Scientist: The target is ribosomal protein L7Ae from Bacillaceae: MTASFLSFLGLAARAGRVKTGDDTVLKEMRKGSLHLVIIASDASPNTQKKFRDKSSYYHVPMLIAKDRDSLGQAIGKHSRVIVGVTDKGFANKLISMLDD

The starting binder is a nanobody, numbered sequentially along its chain: QVQLVESVGGLVQPGDSLRLSCAASGPTFSDYDMAWFRQVPGKEREFVSHILPTGSIKYADSVEGRFTISRDSAKRTVYLQMNTLAPEDTAAYYCAAGNLFYDMNIGKFIYDSWGQGTLVTVSS

A model of the two together, with the target as the first chain:
């Protein structure tokens, strides 16, 4: 994954458009306020399946990131397993970078 | 969960054109990333093209310039216009749909739903 993706995710976090944590991200997803969910590949199989099922149900794009340390560092935090983007514009830009 | 039905393929001559369509059932067609894959028997399924909900389009190098993907949201249909067909394009063509599931570790979109496939034969 390119450094520009993680840098832009950091920008979204500084803009207050990122949520973390299982319950918080699911709440935003159910409300229709979540536009991208990012799960670390070293999350448990149960966590990955849970979010795959929920993201499919609520039609929220899902990305598997390399690991929890990379994901947490990108948003200026300790390791994070689950990150959600709550702004459509930031989410769409991040998604567009996946084709690069 | 989403059901995909490809149009009938065909037998064509080199240089011909053929248009495939794939009708999708489901409430949120415009939210799906839609893709075409193809497979020659005995080989791995090969990416051909995709169109994302953002409008982003990608083609495999082997088809770029000859094939065009498009979608019609009103008809819930994705199309593959195949021009300048060559014998190397002979394959079963599959429509696929996903909910923008991307795995950074393998660098690929993952698709949940697949059509049954339709055979395109370009005579030699």
């Amino acid at each position: 994954m390119t450094a520009s993706f993680l840098s832009f995710l950091g920008l979204a976090a500084r803009a207050g458009r990122v949520k973390t944590g299982d319950d918080t991200v699911l709440k935003e997803m159910r409300k229709g306020s979540l536009h991208l969910v990012i799960i670390a590949s070293d999350a448990s199989p149960n966590t990955q399946k849970k979010f795959r099922d929920k993201s499919s149900y609520y039609h929220v794009p899902m990305l598997i990131a390399k690991d929890r340390d990379s994901l947490g560092q990108a948003i200026g935090k300790h390791s994070r397993v689950i990150v959600g983007v709550t702004d459509k514009g930031f989410a769409n830009k991040l998604i567009s970078m996946l084709d690069d | 969960q989403v059901q995909l039905v490809e149009s009938v393929g065909g037998l064509v001559q080199p240089g011909d054109s053929l248009r495939l369509s794939c009708a999708a059932s489901g409430p949120t067609f415009s939210d799906y990333d839609m893709a075409w894959f193809r497979q020659v028997p005995g080989k791995e399924r090969e990416f051909v093209s995709h169109i994302l909900p953002t409008g982003s389009i990608k083609y495999a190098d082997s088809v770029e310039g000859r094939f065009t993907i498009s979608r019609d949201s009103a008809k819930r249909t994705v199309y593959l216009q195949m021009n300048t067909l060559a014998p190397e394009d002979t394959a079963a063509y599959y429509c696929a749909a996903g909910n923008l599931f991307y795995d950074m570790n393998i660098g690929k979109f993952i698709y949940d739903s697949w059509g049954q496939g339709t055979l395109v034969t370009v005579s030699s």

All structures and binding outcomes here are predictions from modelled complexes, not measurements.

If Phe109Tyr is made in the binder, does binding to the target suffer?

Colleague: No, binding is actually predicted to improve. Phe109, in CDR3, rests against target Leu98. Tyrosine keeps the ring and adds a hydroxyl, and it lies against target Asp99 and hydrogen bonds to it. Binder Asn105 also gains a hydrogen bond to the backbone of target Ala65. Giving the acidic Asp99 another partner plausibly helps, and this mutant becomes the running best.

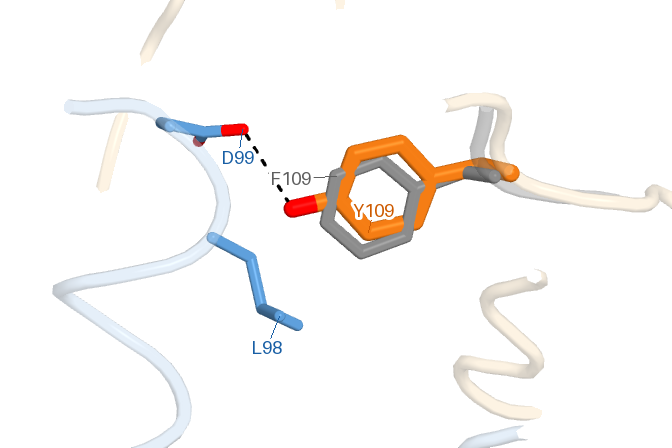
Phe109Tyr beside target Leu98 and Asp99, with the old side chain gray, the new one orange and target residues blue. The close-ups each come from a single predicted structure, whose polar contacts are dashed; some don't hold up in repeat predictions, and the text doesn't count them.

Scientist: Would Met104Leu disrupt binding?

Colleague: Yes, predicted binding is weaker, so methionine stays. This CDR3 residue touches target Met1, Phe5, Leu63, Ile64 and Ala65, and its backbone hydrogen bonds with that of Ile64. Leucine keeps all of this, while binder Tyr102 and Asn105 gain hydrogen bonds to the target backbone. The contacts do not explain the loss.

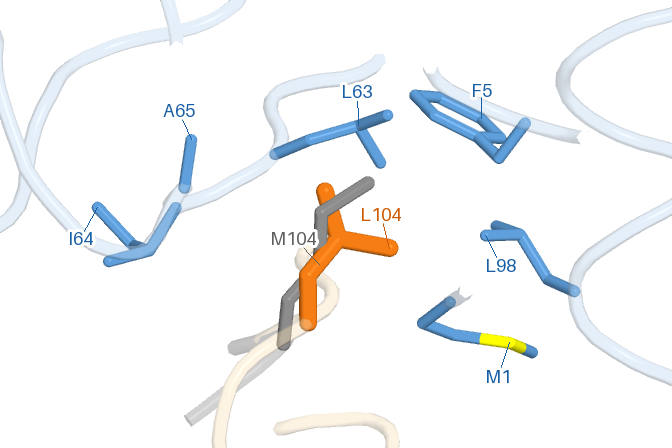
Met104Leu with target Met1, Phe5, Leu63, Ile64, Ala65 and Leu98.

Scientist: Does Met104Phe make the nanobody a weaker binder?

Colleague: No, a stronger one in the predictions. Phenylalanine keeps the backbone bond to target Ile64 and the contacts with Met1, Phe5 and Leu63, but trades packing against Ile64 and Ala65 for Leu98. Elsewhere, binder Thr54 meets target Asn92, and binder Tyr109 reaches target Leu98. The ring may fit this nonpolar patch well, though the neighbouring adjustments could also contribute. The running best is now Met104Phe+Phe109Tyr.

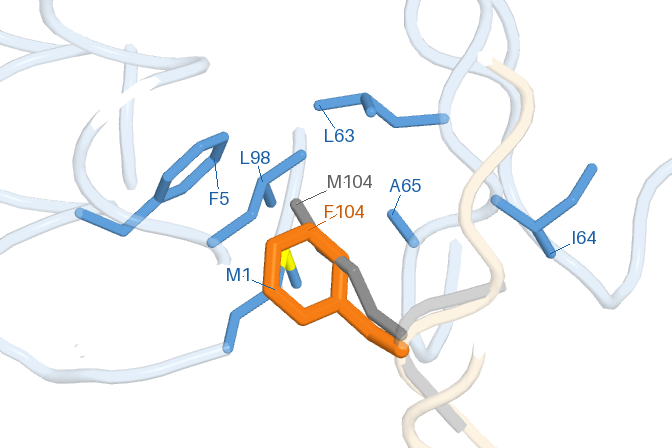
Met104Phe with target Met1, Phe5, Leu63, Ile64, Ala65 and Leu98.

Scientist: How does Tyr109Gln change affinity for the target?

Colleague: It is predicted to lower it sharply. Tyrosine lies against target Leu98 and Asp99 and hydrogen bonds to the latter, whereas glutamine makes no lasting contact. Its amide can donate hydrogen bonds, but the shorter, more flexible side chain probably cannot hold a donor in place. Binder Leu100 picks up target Leu98 without making up the loss, so Tyr109 stays.

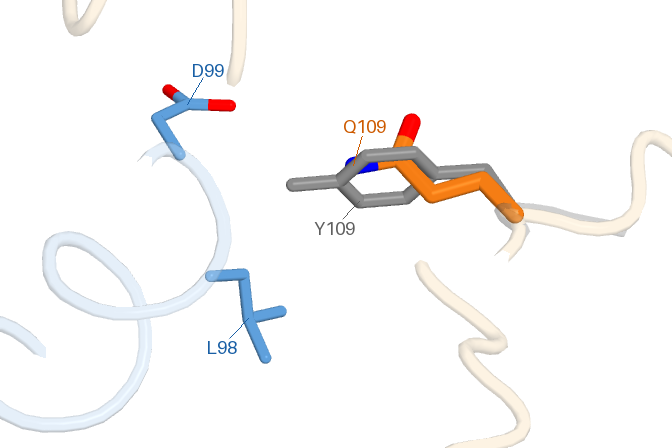
Tyr109Gln beside target Leu98 and Asp99.

Scientist: If Tyr102Trp is made, does binding suffer?

Colleague: Yes, predicted binding suffers badly, and tyrosine is kept. Tyr102, in CDR3, pairs its backbone with Met62 and Ile64 in a target strand and leans on target Leu98. Tryptophan preserves these contacts and adds target Leu63. Binder Asn105 gains contact with target Lys66, while binder Lys58 loses target Asp99. The larger ring may be awkward to accommodate, but the contacts hardly account for so large a drop.

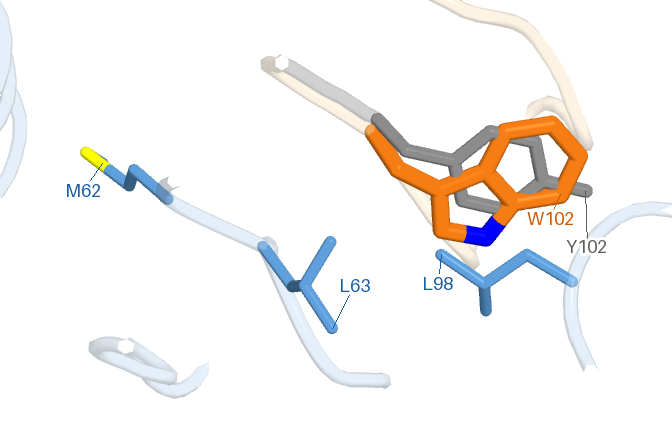
Tyr102Trp with target Met62, Leu63 and Leu98.

Scientist: Would Asp103Ala disrupt binding?

Colleague: Yes, severely, according to the prediction. Asp103, in CDR3, sits against target Ile64. With alanine, the model cannot place the binder reliably, so there are no trustworthy new contacts to compare. The acidic side chain may help support the loop's binding shape, but that is uncertain. Aspartate stays.

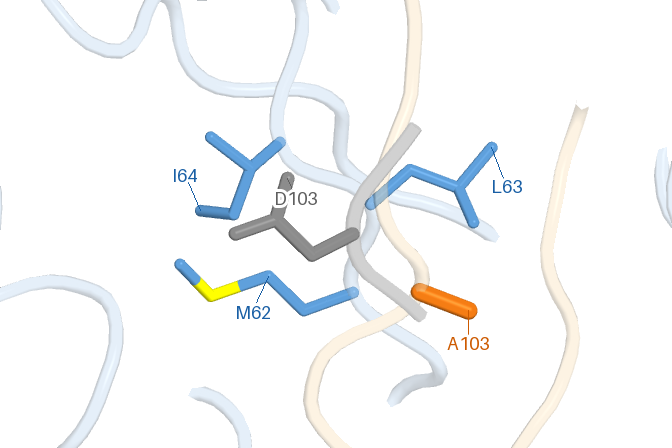
Asp103Ala with target Met62, Leu63 and Ile64.

Scientist: Does Leu52Ala make it a weaker binder?

Colleague: Yes, it is predicted to be much weaker, so leucine remains. Binder Leu52, in CDR2, only grazes target Ile95 and Asp99, and alanine has no stable contact. Around it, binder His50 loses its hydrogen bond to target Asp99, Tyr109 loses its packing there, and Thr54 leaves target Asn92, although binder Ser56 gains a bond to Asp99. Leucine's bulk may serve mainly to position its neighbours.

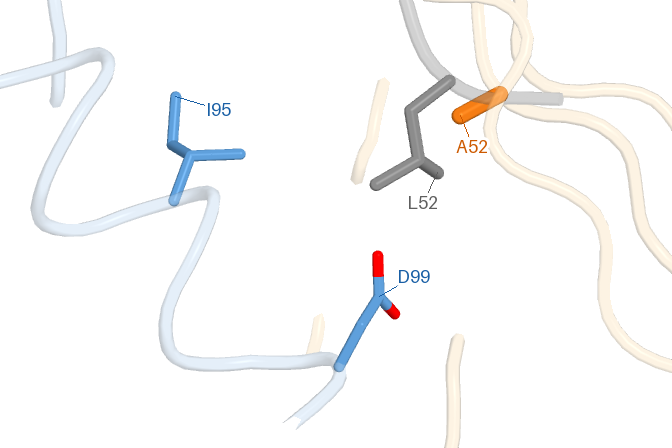
Leu52Ala near target Ile95 and Asp99.

Scientist: How does Tyr102Gly change affinity?

Colleague: Computed affinity falls steeply. The backbone bonds to target Met62 and Ile64 disappear, as does the contact with Leu98, and glycine merely brushes Leu63 and Ile64. The binder shifts on the target, and its Asn105 loses the bond to target Ala65. Glycine has the backbone atoms needed for pairing, so its flexibility and the missing ring probably unsettle this stretch. The running best keeps tyrosine.

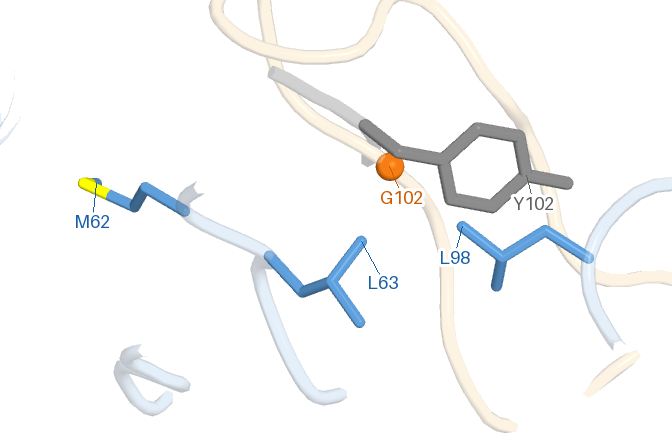
Tyr102Gly with target Met62, Leu63 and Leu98.

Scientist: If the binder carries Asn99Leu, does binding suffer?

Colleague: No, it is expected to hold steady. Asn99, in CDR3, hydrogen bonds to the backbone of target Ser55 and Val60 and touches His59. Leucine's side chain cannot make those bonds, and rests against target Ser56 and His59. Binder Thr28 and Asp31 also engage His59, while binder Thr54 loses target Asn92. Gains and losses seem to cancel, and the mutation is not carried forward.

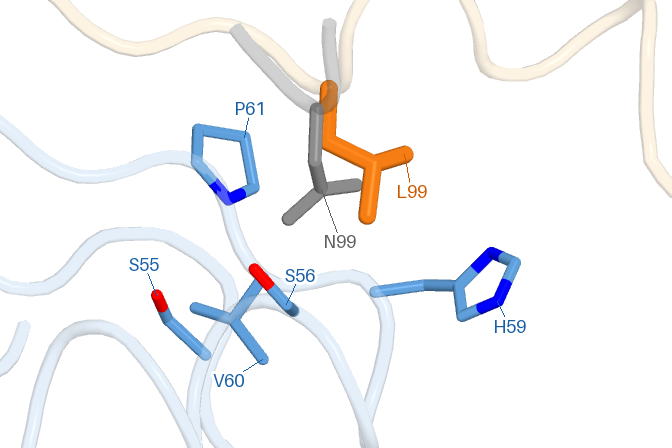
Asn99Leu with target Ser55, Ser56, His59, Val60 and Pro61.

Scientist: Would Asp112His disrupt binding?

Colleague: Yes, modelled binding weakens. Asp112, in CDR3, forms a salt bridge with Arg52 on a target helix. Histidine lacks the negative charge and finds no steady partner. Other contacts rearrange too, with binder Asn99 swapping a hydrogen bond from target Ser55 to target Ser56. The lost charge pair is the likeliest cause, and aspartate stays.

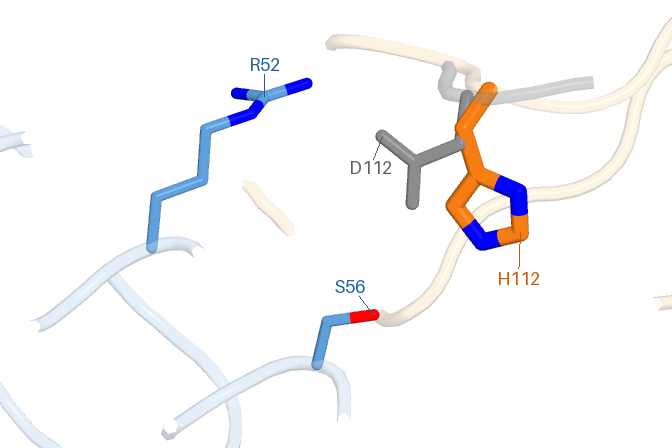
Asp112His with target Arg52 and Ser56.

Scientist: Does Tyr109His make it a weaker binder?

Colleague: Yes, weaker in the predictions. Histidine still hydrogen bonds to target Asp99 but no longer nestles against it or Leu98. Binder Tyr102 gains a bond to the backbone of target Leu98. The penalty is smaller than with glutamine, which suggests that both the hydrogen bond and the ring's packing count. Tyrosine supplies both and is retained.

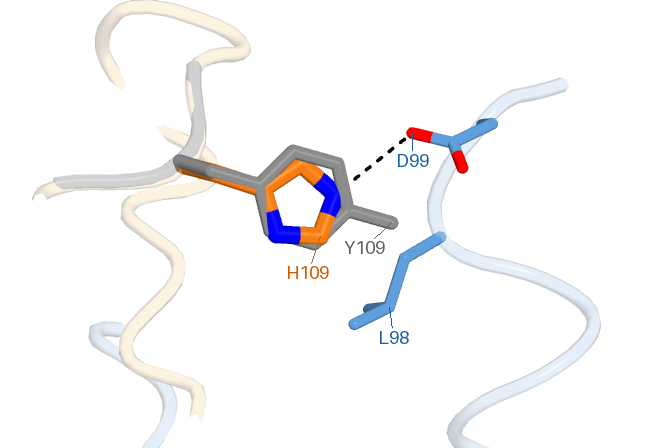
Tyr109His beside target Leu98 and Asp99.

Scientist: How does Phe104Thr change affinity?

Colleague: It is expected to lower it greatly, so phenylalanine stays. Threonine keeps target Met1 and Leu63 and adds a second hydrogen bond to the Ile64 backbone, but loses Phe5 and Leu98. Binder Asn105 also loses its bond to target Ala65. A polar side chain that branches close to the backbone may sit poorly in this greasy patch.

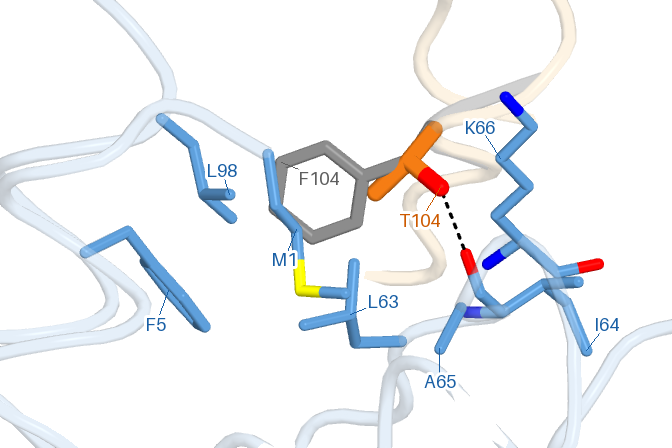
Phe104Thr with target Met1, Phe5, Leu63, Ile64, Ala65, Lys66 and Leu98.

Scientist: If Asp33Thr is made, does binding suffer?

Colleague: No, predicted binding actually improves. Neither residue at this CDR1 position makes a persistent target contact, and the one gain is binder Asp31 settling against target His59. The effect is presumably indirect, perhaps from removing a charge or adjusting the loop, but the contacts leave it unexplained. Asp33Thr joins the running best.

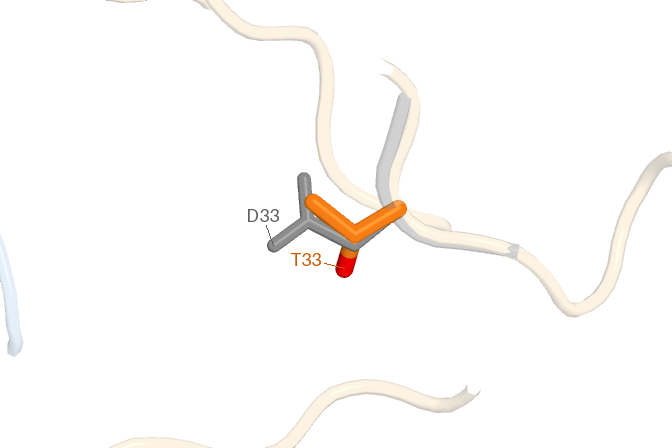
Asp33Thr, with no target residue close enough to be drawn.

Scientist: Would Ser56Leu in the binder disrupt binding?

Colleague: No, binding looks undisturbed in the model. This CDR2 serine only skims target Asp99, and leucine lies against target Ser96 instead. A nonpolar side chain probably gains little from that small polar partner. The running best keeps serine.

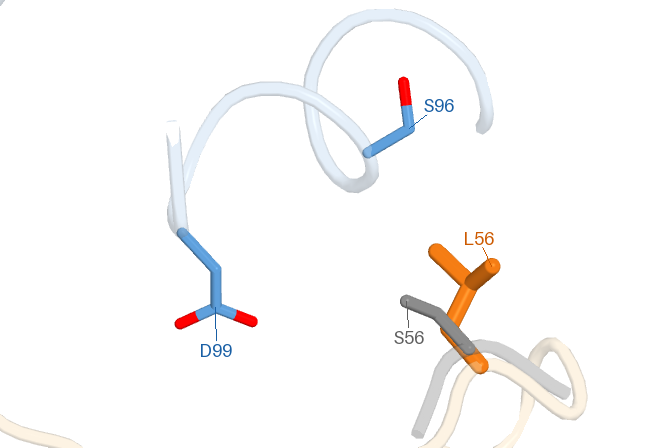
Ser56Leu near target Ser96 and Asp99.

Scientist: Does Pro53His make it a weaker binder?

Colleague: No, predicted binding is essentially unchanged. Pro53, in CDR2, has no regular contact with the target, and histidine just reaches target Pro61 and Ile95. Meanwhile binder Thr54 loses target Asn92, and binder Leu100 loses target Ile95. The exchange appears to matter little, and proline stays.

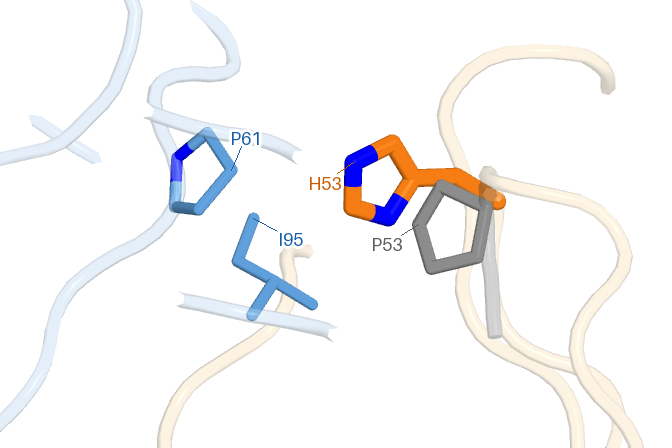
Pro53His near target Pro61 and Ile95.

Scientist: How does Asp103Glu change affinity?

Colleague: The prediction leaves it about the same. Glutamate rests on target Ile64 as aspartate does, and binder Asn105 switches its hydrogen bond from target Ala65 to Ser41. Set beside alanine, this suggests that the position tolerates extra length when the acidic group remains, though charge and size are not separated. Aspartate is kept.

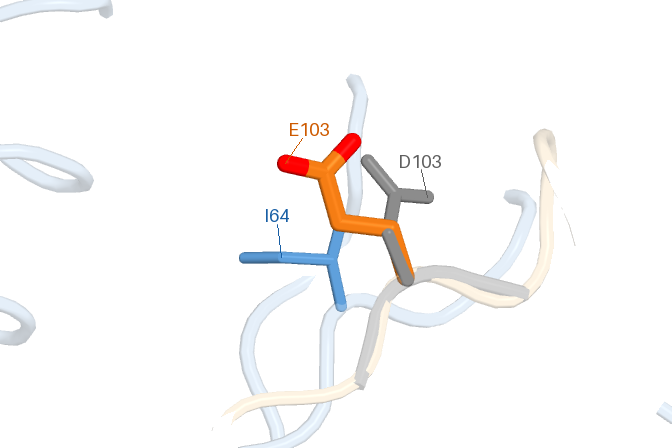
Asp103Glu beside target Ile64.

Scientist: If Phe104Gly is made, does binding suffer?

Colleague: No, it is predicted to hold steady. Glycine keeps the backbone bond with target Ile64 but gives up the ring's contacts with Met1, Phe5, Leu63 and Leu98. Binder Tyr102 now touches target Met1, and binder Asn105 moves from target Ala65 to Ser41, while binder Asp31 and Asp103 lose contacts. These changes do not explain the tolerance, but it warns against blaming threonine's result on lost packing alone. Phenylalanine stays in the running best.

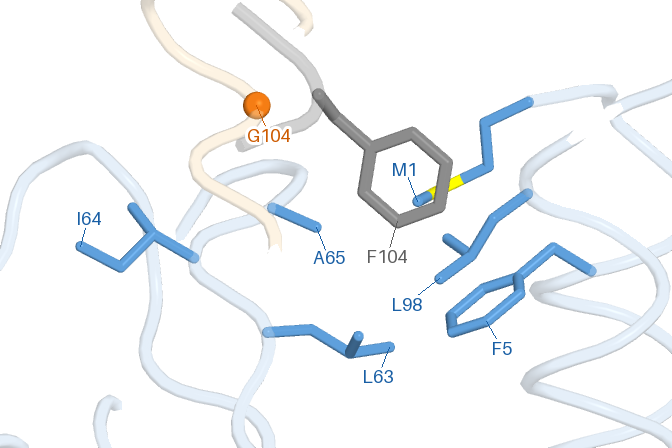
Phe104Gly with target Met1, Phe5, Leu63, Ile64, Ala65 and Leu98.

Scientist: Would Phe101Tyr disrupt binding?

Colleague: No, computed binding looks undisturbed. Either ring at this CDR3 position lies against target Arg52, Met62 and Ile64. The added hydroxyl finds no hydrogen bond on the target, which may be why it brings nothing, and the mutation is not adopted.

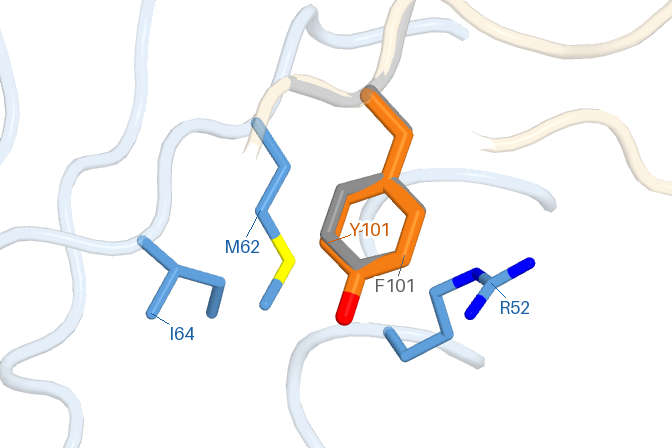
Phe101Tyr with target Arg52, Met62 and Ile64.

Scientist: Which design is best overall?

Colleague: Asp33Thr+Met104Phe+Phe109Tyr, which has a confidently modelled interface and is predicted to bind far better than the starting nanobody: QVQLVESVGGLVQPGDSLRLSCAASGPTFSDYTMAWFRQVPGKEREFVSHILPTGSIKYADSVEGRFTISRDSAKRTVYLQMNTLAPEDTAAYYCAAGNLFYDFNIGKYIYDSWGQGTLVTVSS

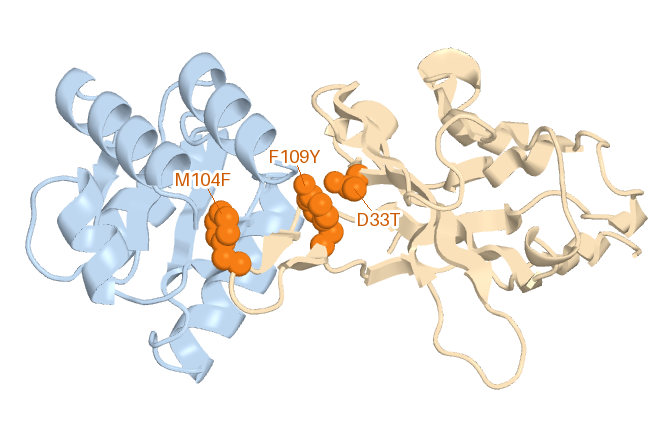
The whole final complex, with the target pale blue, the binder pale orange and the side chains that differ from the start as orange spheres.

Scientist: What does this target want from a binder?

Colleague: The predictions favor a CDR3 that lies along the target strand, with the backbones of binder residues 100, 102 and 104 hydrogen bonding to target Met62 and Ile64. Within that stretch of the binder, Leu100 covers target Pro61 and Ile95, position 101 takes phenylalanine or tyrosine, 102 strongly prefers tyrosine to tryptophan or glycine, and 103 accepts either acidic residue. Position 104 follows no simple size rule: phenylalanine beats methionine, yet glycine does about as well as phenylalanine.

Around that core, they favor tyrosine at binder position 109, combining packing on target Leu98 with a hydrogen bond to target Asp99, and aspartate at 112, opposite target Arg52. Residues with little or no direct contact count too, with leucine preferred at binder position 52 and threonine at 33. Binder positions 53, 56 and 99 each tolerate the one substitution tried.

The binder changes to avoid, on these predictions, are trimming Leu52 or Asp103 to alanine, enlarging or removing the ring at 102, putting leucine or threonine at 104, shortening the side chain at 109, and giving up the salt bridge at 112.